Nanobody variants against a Halobacteriales metal-binding protein

The target, a metal-binding protein from Halobacteriales (possibly one domain of it): MRKQELLHVHGLLAQVRRFCGERLDEEIDAPGYEKLQLRPNAIHVSKQRHEAAVFALASALSGSGEEPSSSGSTETTGEIRAD

The starting nanobody, numbered sequentially rather than by an antibody scheme: EVQLVESGGGLVQAGGSLRLSCAASGFTVSKHSMYWYRQAPGKEREWVAAIKRRGRTYYADSVKGRFTISRDNSKNTVYLQMNSLKPEDTAVYYCNVAKYDYYGYRNGYWGQGTQVTVSS

Co-folded model of the target and the binder:
């Protein structure tokens, strides 16, 4: 995938997560993504780092790698650290 | 400008109670998830409690049943009621909000912290 295409995918996934949190009140935990500290608009950062961000975001959005709690239990949302 | 100011910390005996306050400005607390974290000396900052935008609350296992997060939207303030305090609860307590920017990145904002010391 070309870097420009990865940048668009990164930006799209970030906006999907934002939409879920802001409009649907469905906050998506993405600790693996947030550890990367890589903004979608960081166009000078390597293609490989944006690829890692895309993978981490996609994993979080597709069920966060954790099943939604089958008991209806809450997830730990306070693990998110944005620096 | 986002600002968070914690208060209500202090020295208390084990088994005691404290109520922490987090006064917010530059945003509306009811429109965002709000969090409490704590950091003991020489340890990493750890999550304690959350209150989601629609009011649902979450707690770390170590504080469940003892701590209660709440908010007063008319005062734009978040609270942490801490009961049955233990020496291991000794830490600086931080209020936190995460906000999405224009690009969809979630940014964190922190207060200065308030010291809680629990003596045996």
């Amino acid at each position: 995938m070309r870097k420009q295409e990865l940048l668009h995918v990164h930006g799209l996934l970030a906006q999907v997560r934002r939409f879920c949190g802001e409009r649907l009140d469905e906050e998506i935990d993405a600790p693996g993504y947030e550890k990367l500290q890589l903004r979608p608009n960081a166009i000078h950062v390597s293609k490989q780092r944006h690829e890692a961000a895309v993978f981490a975001l996609a994993s979080a959005l597709s069920g966060s790698g954790e099943e939604p709690s089958s008991s209806g239990s809450t997830e730990t949302t306070g693990e998110i650290r944005a620096d | 400008e986002v600002q968070l100011v914690e208060s209500g910390g202090g020295l208390v005996q084990a088994g005691g109670s404290l109520r922490l306050s987090c006064a917010a400005s530059g945003f509306t607390v009811s429109k965002h998830s709000m969090y409490w974290y704590r950091q003991a000396p020489g340890k990493e900052r750890e999550w304690v409690a959350a209150i989601k935008r629609r009011g649902r609350t979450y707690y770390a296992d170590s504080v469940k049943g003892r701590f209660t997060i709440s908010r007063d939207n008319s005062k734009n303030t978040v609270y942490l009621q801490m009961n049955s305090l233990k020496p291991e609860d000794t830490a600086v307590y931080y209020c936190n909000v995460a906000k999405y920017d224009y690009y969809g990145y979630r940014n964190g904002y922190w207060g200065q912290g308030t010291q809680v010391t629990v003596s045996s």

All structures and effects described here are a model's predictions, unverified by measurement.

1. In the binder's CDR3, Asp101 makes a backbone hydrogen bond with target Arg18, and Tyr105 rests against target Tyr33, Leu38, Arg39 and Pro40. Does binding get worse or better with asparagine in place of Asp101 and aspartate in place of Tyr105? Prediction: Much worse, most likely. No reliable pose emerges. Putting a charge on a largely nonpolar patch may be costly, though either substitution could be responsible. The starting design remains the current lead.

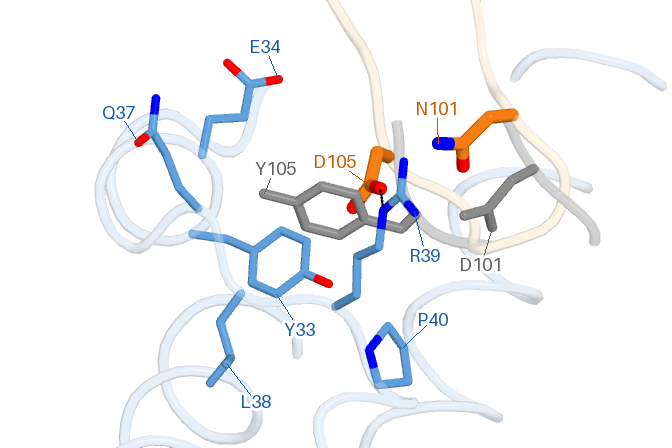
Asn101 and Asp105 with target Tyr33, Leu38, Arg39 and Pro40; old side chains are gray, new ones orange and target residues blue. Each close-up shows one of several predicted models, with close polar atoms joined by dashes; only those that persist from model to model count as bonds in the text.

2. Binder Tyr35 (CDR1) and Tyr58 (CDR2) have no lasting target contact. Would arginine in place of Tyr35 and glutamate in place of Tyr58 hurt the binder's grip? Prediction: No, they should improve it. The pose shifts, Arg35 and binder Arg106 form salt bridges with target Asp29, and Glu58 hydrogen-bonds to target Ser73. Pairing charges with this acidic loop plausibly helps, though neither substitution is tested alone. This variant becomes the current lead.

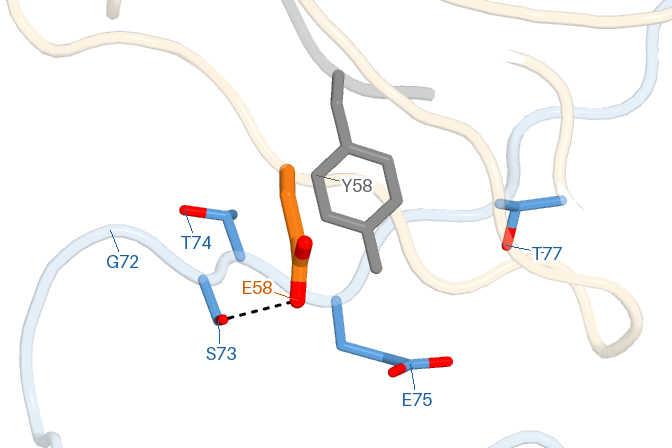
Glu58 with target Gly72, Ser73 and Thr74.

3. In CDR3, Tyr102 makes backbone hydrogen bonds with target Gln15 and Arg18, while Arg106 forms salt bridges with target Glu27, Asp29 and Glu34. Is a variant with phenylalanine in place of Tyr102 and tyrosine in place of Arg106 worse at binding than the current lead? Prediction: Yes, far worse. Phe102 keeps the backbone bonds, but Tyr106 merely lies against target Arg17 and Glu34, and binder Arg35 loses target Asp29. The missing charge pairs are the likeliest cause.

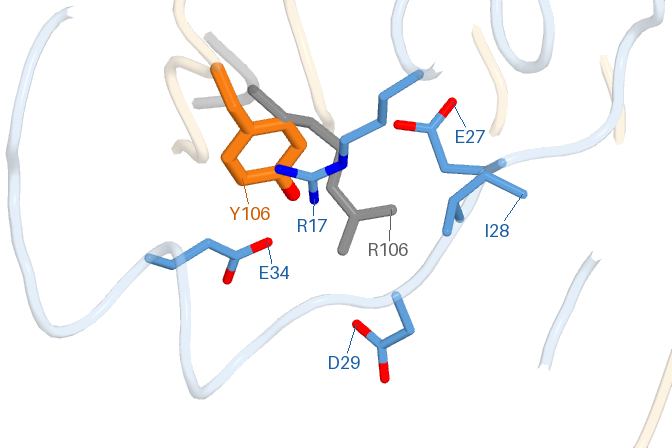
Tyr106 with target Arg17, Glu27, Asp29 and Glu34.

4. In the current lead, Asp101 has its backbone bond to target Arg18 and a salt bridge with target Arg39. Can you tell me whether tyrosine in place of Asp101 makes binding worse or better? Prediction: Much worse, most likely. The model finds no convincing pose. A small acid probably suits this arginine-lined spot better than a bulky, neutral ring.

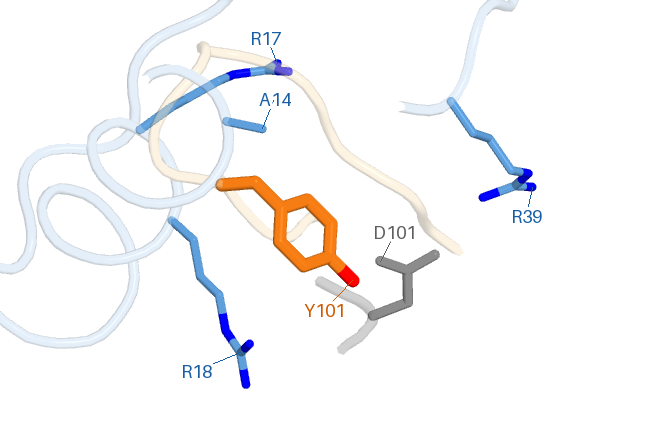
Tyr101, overlaid on the earlier pose, with target Arg17, Arg18 and Arg39.

5. CDR3's Tyr100 lies against target Arg17, Arg18, Glu22 and Glu27, hydrogen-bonding to the last, and Arg106 pairs with target acids. Would isoleucine in place of both Tyr100 and Arg106 hurt the grip? Prediction: Yes, it should weaken binding greatly. The pose becomes uncertain. Isoleucine offers neither a hydroxyl nor a charge, probably a poor match for this charged surface.

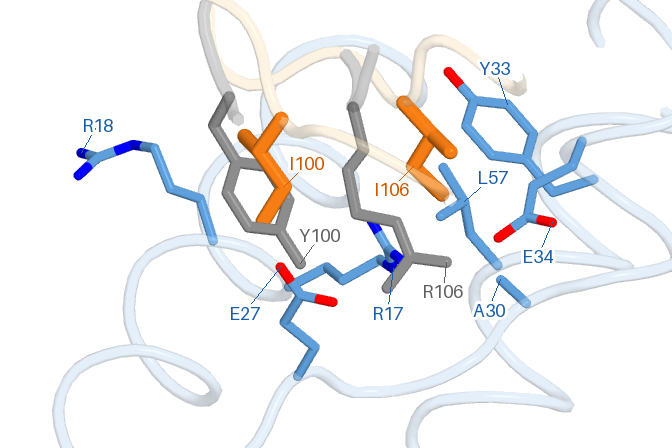
Ile100 and Ile106 with target Arg17, Arg18, Glu27 and Glu34.

6. Arg56, in CDR2, makes no stable target contact. Is a variant with lysine in place of Arg56 a worse binder than the current lead? Prediction: No, it is better. Lys56 also stays clear of the target, but the pose shifts and binder Arg53 settles against target Glu22. Any benefit seems indirect. This variant is now the current lead.

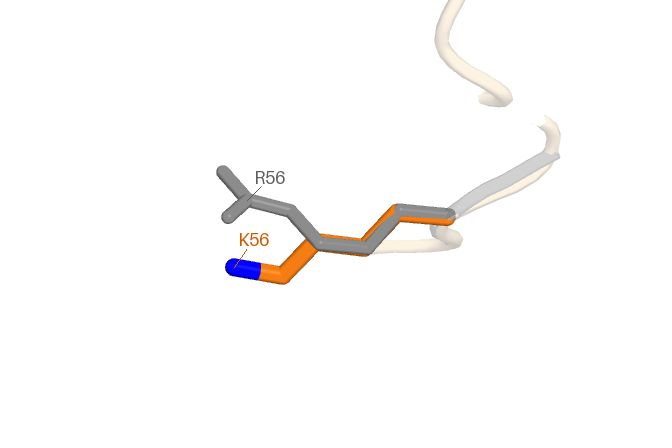
Lys56, with the old binder overlaid on the new pose and no target residue near enough to draw.

7. Lys31 and Ser33 in CDR1 lack steady target contacts, as does Glu58 by now. Does binding get worse or better with serine in place of Lys31, isoleucine in place of Ser33 and leucine in place of Glu58? Prediction: Better, most likely. Of these, only Ile33 touches the target, at Glu27. Binder Arg53 trades a backbone bond to target Glu22 for salt bridges with target Asp25 and Glu27. A closer fit to the acidic loop may explain the gain, though no single substitution can be credited. All three enter the current lead.

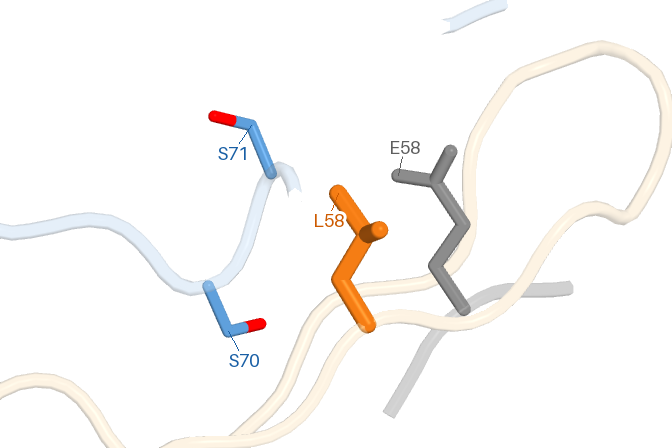
Leu58 with target Ser70 and Ser71.

8. Binder Tyr105 covers target Tyr33, Leu38, Arg39 and Pro40. Would tryptophan in place of Tyr105 hurt the grip? Prediction: Yes, it should weaken binding severely. No dependable pose is found. The larger double ring may not fit this patch.

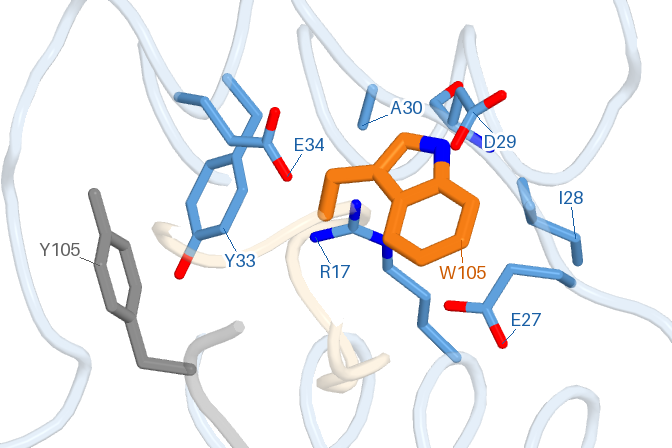
Trp105, overlaid on the earlier pose, with target Arg17, Glu27, Tyr33 and Glu34.

9. CDR2's Lys52 hydrogen-bonds to the backbone of target Asp25, and Arg106 bridges target Glu27, Asp29 and Glu34. Is a variant with arginine in place of Lys52 and histidine in place of Arg106 worse at binding than the current lead? Prediction: Yes, far worse. The model cannot place it confidently. Histidine, shorter and mostly uncharged, probably cannot sustain the salt bridges, though Arg52 may contribute.

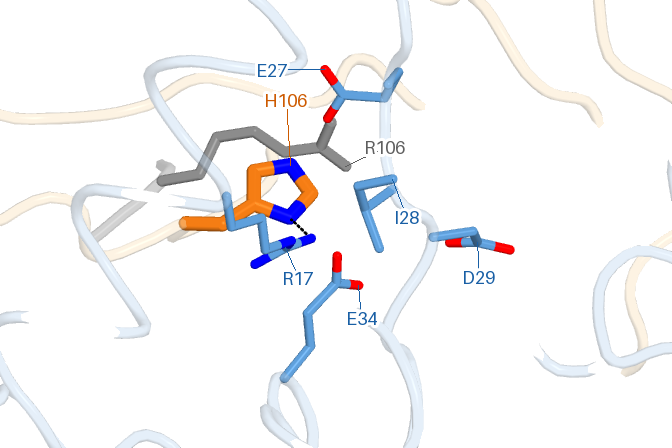
His106 with target Arg17, Glu27, Asp29 and Glu34.

10. CDR2's Tyr59 has no regular target contact; in CDR3, Tyr103 touches target Asn41 and Asn107 hydrogen-bonds to target Arg39. Does binding get worse or better with phenylalanine in place of Tyr59, glutamate in place of Tyr103 and tyrosine in place of Asn107? Prediction: Most likely neither. Glu103 gains a salt bridge with target Arg39 and hydrogen bonds with target Gln15 and Asn41, while Tyr107 keeps the Arg39 bond. The added contacts bring no evident gain, and the current lead stays.

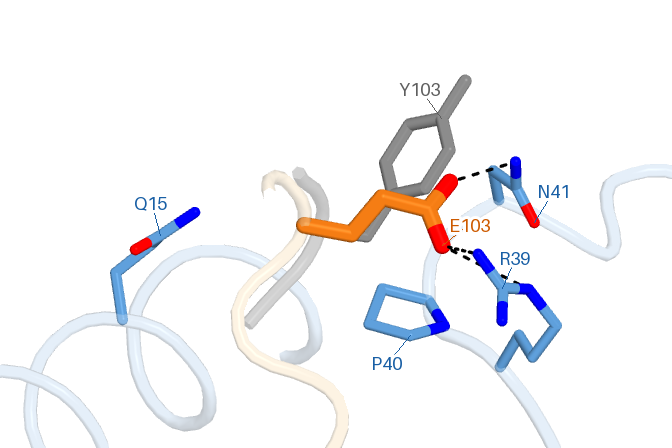
Glu103 with target Gln15, Arg39 and Asn41.

11. Binder Tyr100 and Arg106 both hold target Glu27, and Tyr102's backbone bonds to target Gln15 and Arg18. Would glutamine in place of Tyr100, serine in place of Tyr102 and lysine in place of Arg106 hurt the grip? Prediction: Yes, it should weaken binding sharply. No trustworthy pose results. Keeping a positive charge at 106 is not enough here; Tyr100's ring or arginine's broad, forked tip may be needed.

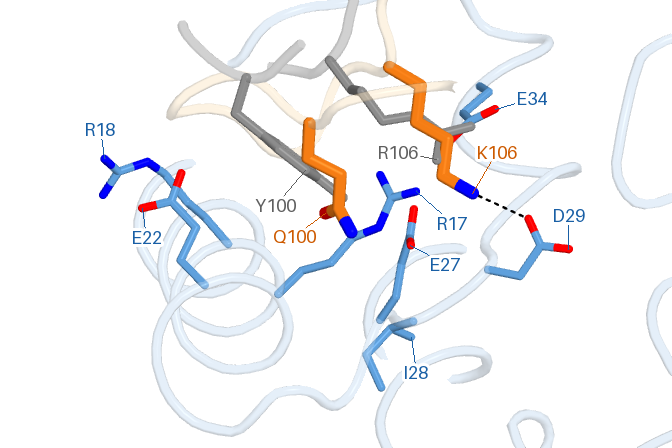
Gln100 and Lys106 with target Arg17, Arg18, Glu22 and Glu27.

12. Binder Tyr100 and Asp101 both meet target Arg18, and Tyr103 touches target Asn41. Is a variant with lysine in place of Tyr100, serine in place of Asp101 and histidine in place of Tyr103 a worse binder than the current lead? Prediction: Yes, much worse. Its placement is unresolved. Adding a positive charge and removing a negative one beside target arginines could cause repulsion.

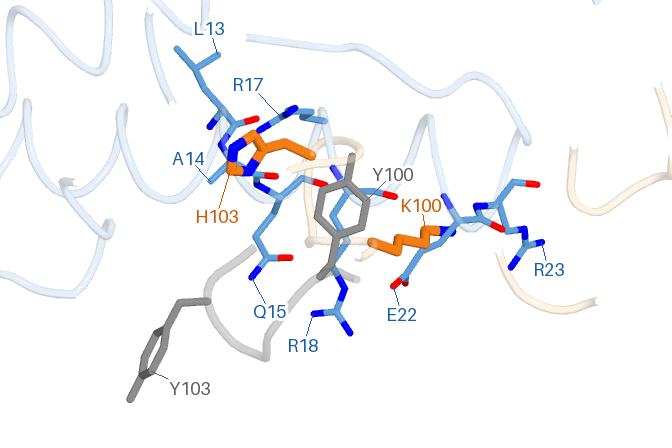
Lys100 and His103, overlaid on the earlier pose, with target Gln15, Arg17, Arg18 and Glu22.

13. Binder Tyr103 leans on target Asn41. Can you tell me whether asparagine in place of Tyr103 makes binding worse or better? Prediction: Most likely neither. Asn103 keeps that contact in a shifted pose, suggesting the ring is dispensable. The current lead is unchanged.

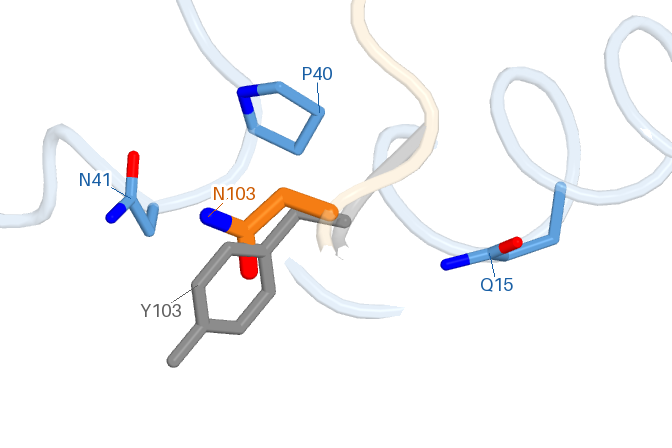
Asn103 with target Gln15, Pro40 and Asn41.

14. Binder Tyr102 makes backbone hydrogen bonds with target Gln15 and Arg18. Would lysine in place of Tyr102 hurt the grip? Prediction: No, binding should hold steady. Lys102 retains the Gln15 bond but loses the one to Arg18. This position seems to work mainly through its backbone. The substitution is not kept.

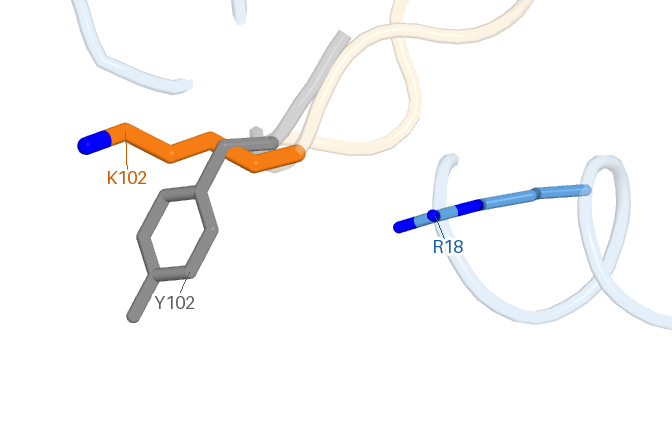
Lys102 with target Arg18.

15. CDR2's Arg54 hydrogen-bonds with target Arg23 and Asp25, Tyr100 with target Glu27, and Arg106 pairs with target acids. Is a variant with proline in place of Arg54, tryptophan in place of Tyr100 and aspartate in place of Arg106 worse at binding than the current lead? Prediction: Yes, far worse. Pro54 loses touch with the target, Trp100 lacks the Glu27 bond, and Asp106 faces the like charge of target Glu34. Each change plausibly loosens the hold on the acidic surface.

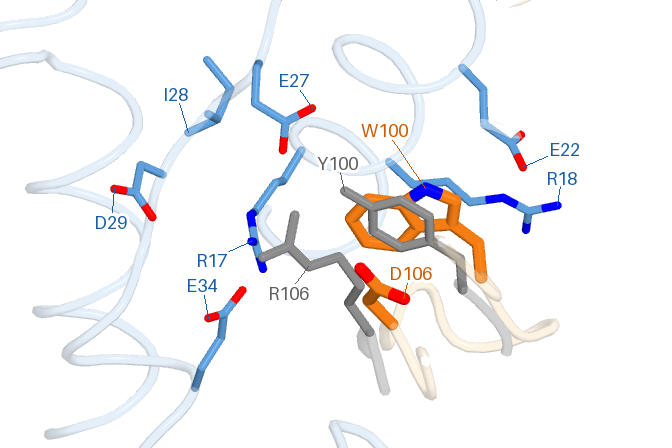
Trp100 and Asp106 with target Arg17, Arg18, Glu27 and Glu34.

16. Binder Ile33 touches target Glu27, CDR2's Arg53 bonds to target Gly21, Asp25 and Glu27, and Tyr59 makes no steady contact. Does binding get worse or better with asparagine in place of Ile33, histidine in place of Arg53 and arginine in place of Tyr59? Prediction: Much worse, most likely. Asn33 only grazes the target, His53 simply rests on target Asp25, and binder Arg35 loses target Asp29. The lost salt bridges probably matter most.

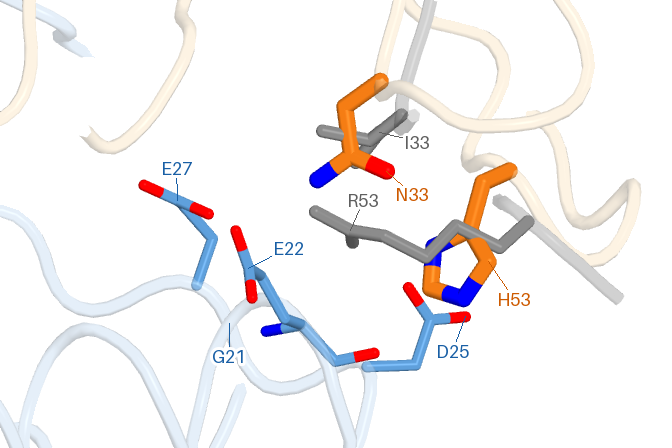
Asn33 and His53 with target Gly21, Glu22, Asp25 and Glu27.

17. Binder Arg35 pairs with target Asp29, Arg54 bonds to target Arg23 and Asp25, and CDR3's Gly104 brushes target Ala14, Gln15 and Arg18. Would tyrosine in place of Arg35, lysine in place of Arg54 and glutamate in place of Gly104 hurt the grip? Prediction: Yes, it should weaken binding greatly. Glu104 gains a salt bridge with target Arg18, but the Asp29 pairing and Arg23 bond disappear, and binder Tyr100 loses its bond to target Glu27. A side chain at 104 may also crowd the target's helix.

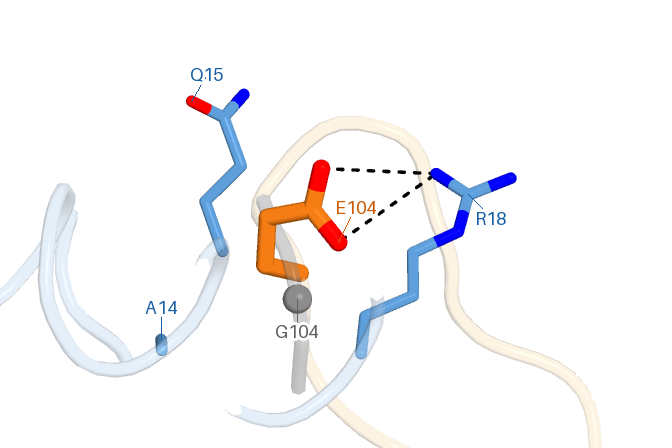
Glu104 with target Ala14, Gln15 and Arg18.

18. Binder Arg53 forms salt bridges with target Asp25 and Glu27, and Gly104 lies close to target Arg18. Is a variant with leucine in place of Arg53 and arginine in place of Gly104 a worse binder than the current lead? Prediction: Yes, far worse. No credible pose appears. Leucine cannot pair with acids, and Arg104 could bring bulk and repulsion; either might suffice.

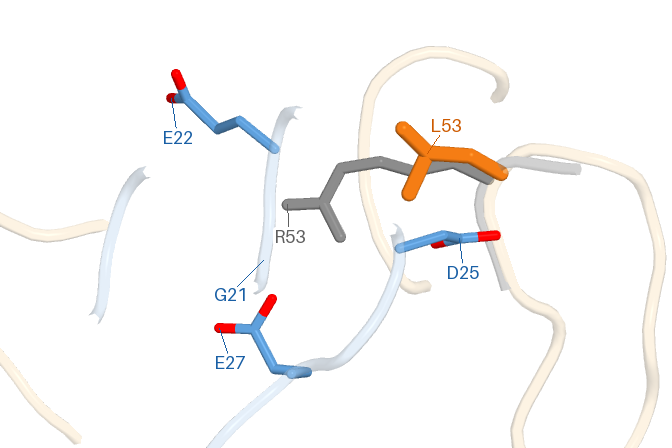
Leu53, overlaid on the earlier pose, with target Gly21, Glu22, Asp25 and Glu27.

19. Binder Tyr103 touches target Asn41, and Tyr105 covers target Tyr33, Leu38, Arg39 and Pro40. Does binding get worse or better with leucine in place of Tyr103 and methionine in place of Tyr105? Prediction: Most likely neither. Leu103 meets target Gln15 and Arg39, and Met105 keeps the patch except Leu38. Flexible, nonpolar methionine may fit where aspartate and tryptophan apparently do not. The current lead stands.

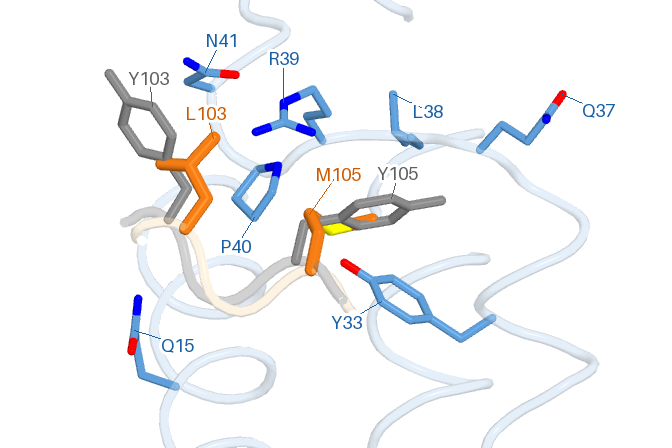
Leu103 and Met105 with target Gln15, Tyr33, Arg39 and Pro40.

The best design is variant 7, which carries Ser31, Ile33, Arg35, Lys56 and Leu58. It has a confidently modelled interface and is predicted to bind far better than the starting nanobody.

Its sequence: EVQLVESGGGLVQAGGSLRLSCAASGFTVSSHIMRWYRQAPGKEREWVAAIKRRGKTLYADSVKGRFTISRDNSKNTVYLQMNSLKPEDTAVYYCNVAKYDYYGYRNGYWGQGTQVTVSS

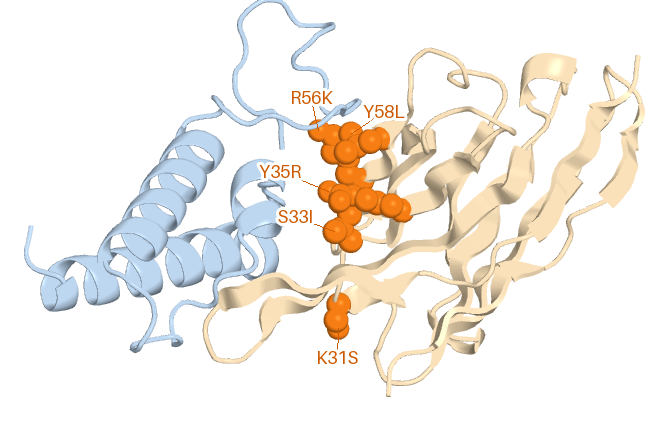
The final complex, with the target pale blue, the binder pale orange and side chains that differ from the start as orange spheres.

For this target, the predictions favor positive charge facing Asp25, Glu27, Asp29 and Glu34, supplied by binder Arg35, Arg53 and Arg106, with Lys52 and Arg54 hydrogen-bonding to the target's backbone nearby. In CDR3, they favor tyrosine at 100, aspartate at 101, glycine at 104 and a moderately sized, largely nonpolar side chain at 105, such as tyrosine or methionine. Positions 102 and 103 tolerate more variety.

They disfavor a bulky ring at 101, tryptophan at 105, and removing the arginines that face the target's acids. Only the first two are shown by single substitutions; the case for those arginines, Tyr100 and Gly104 is inferred from combined changes.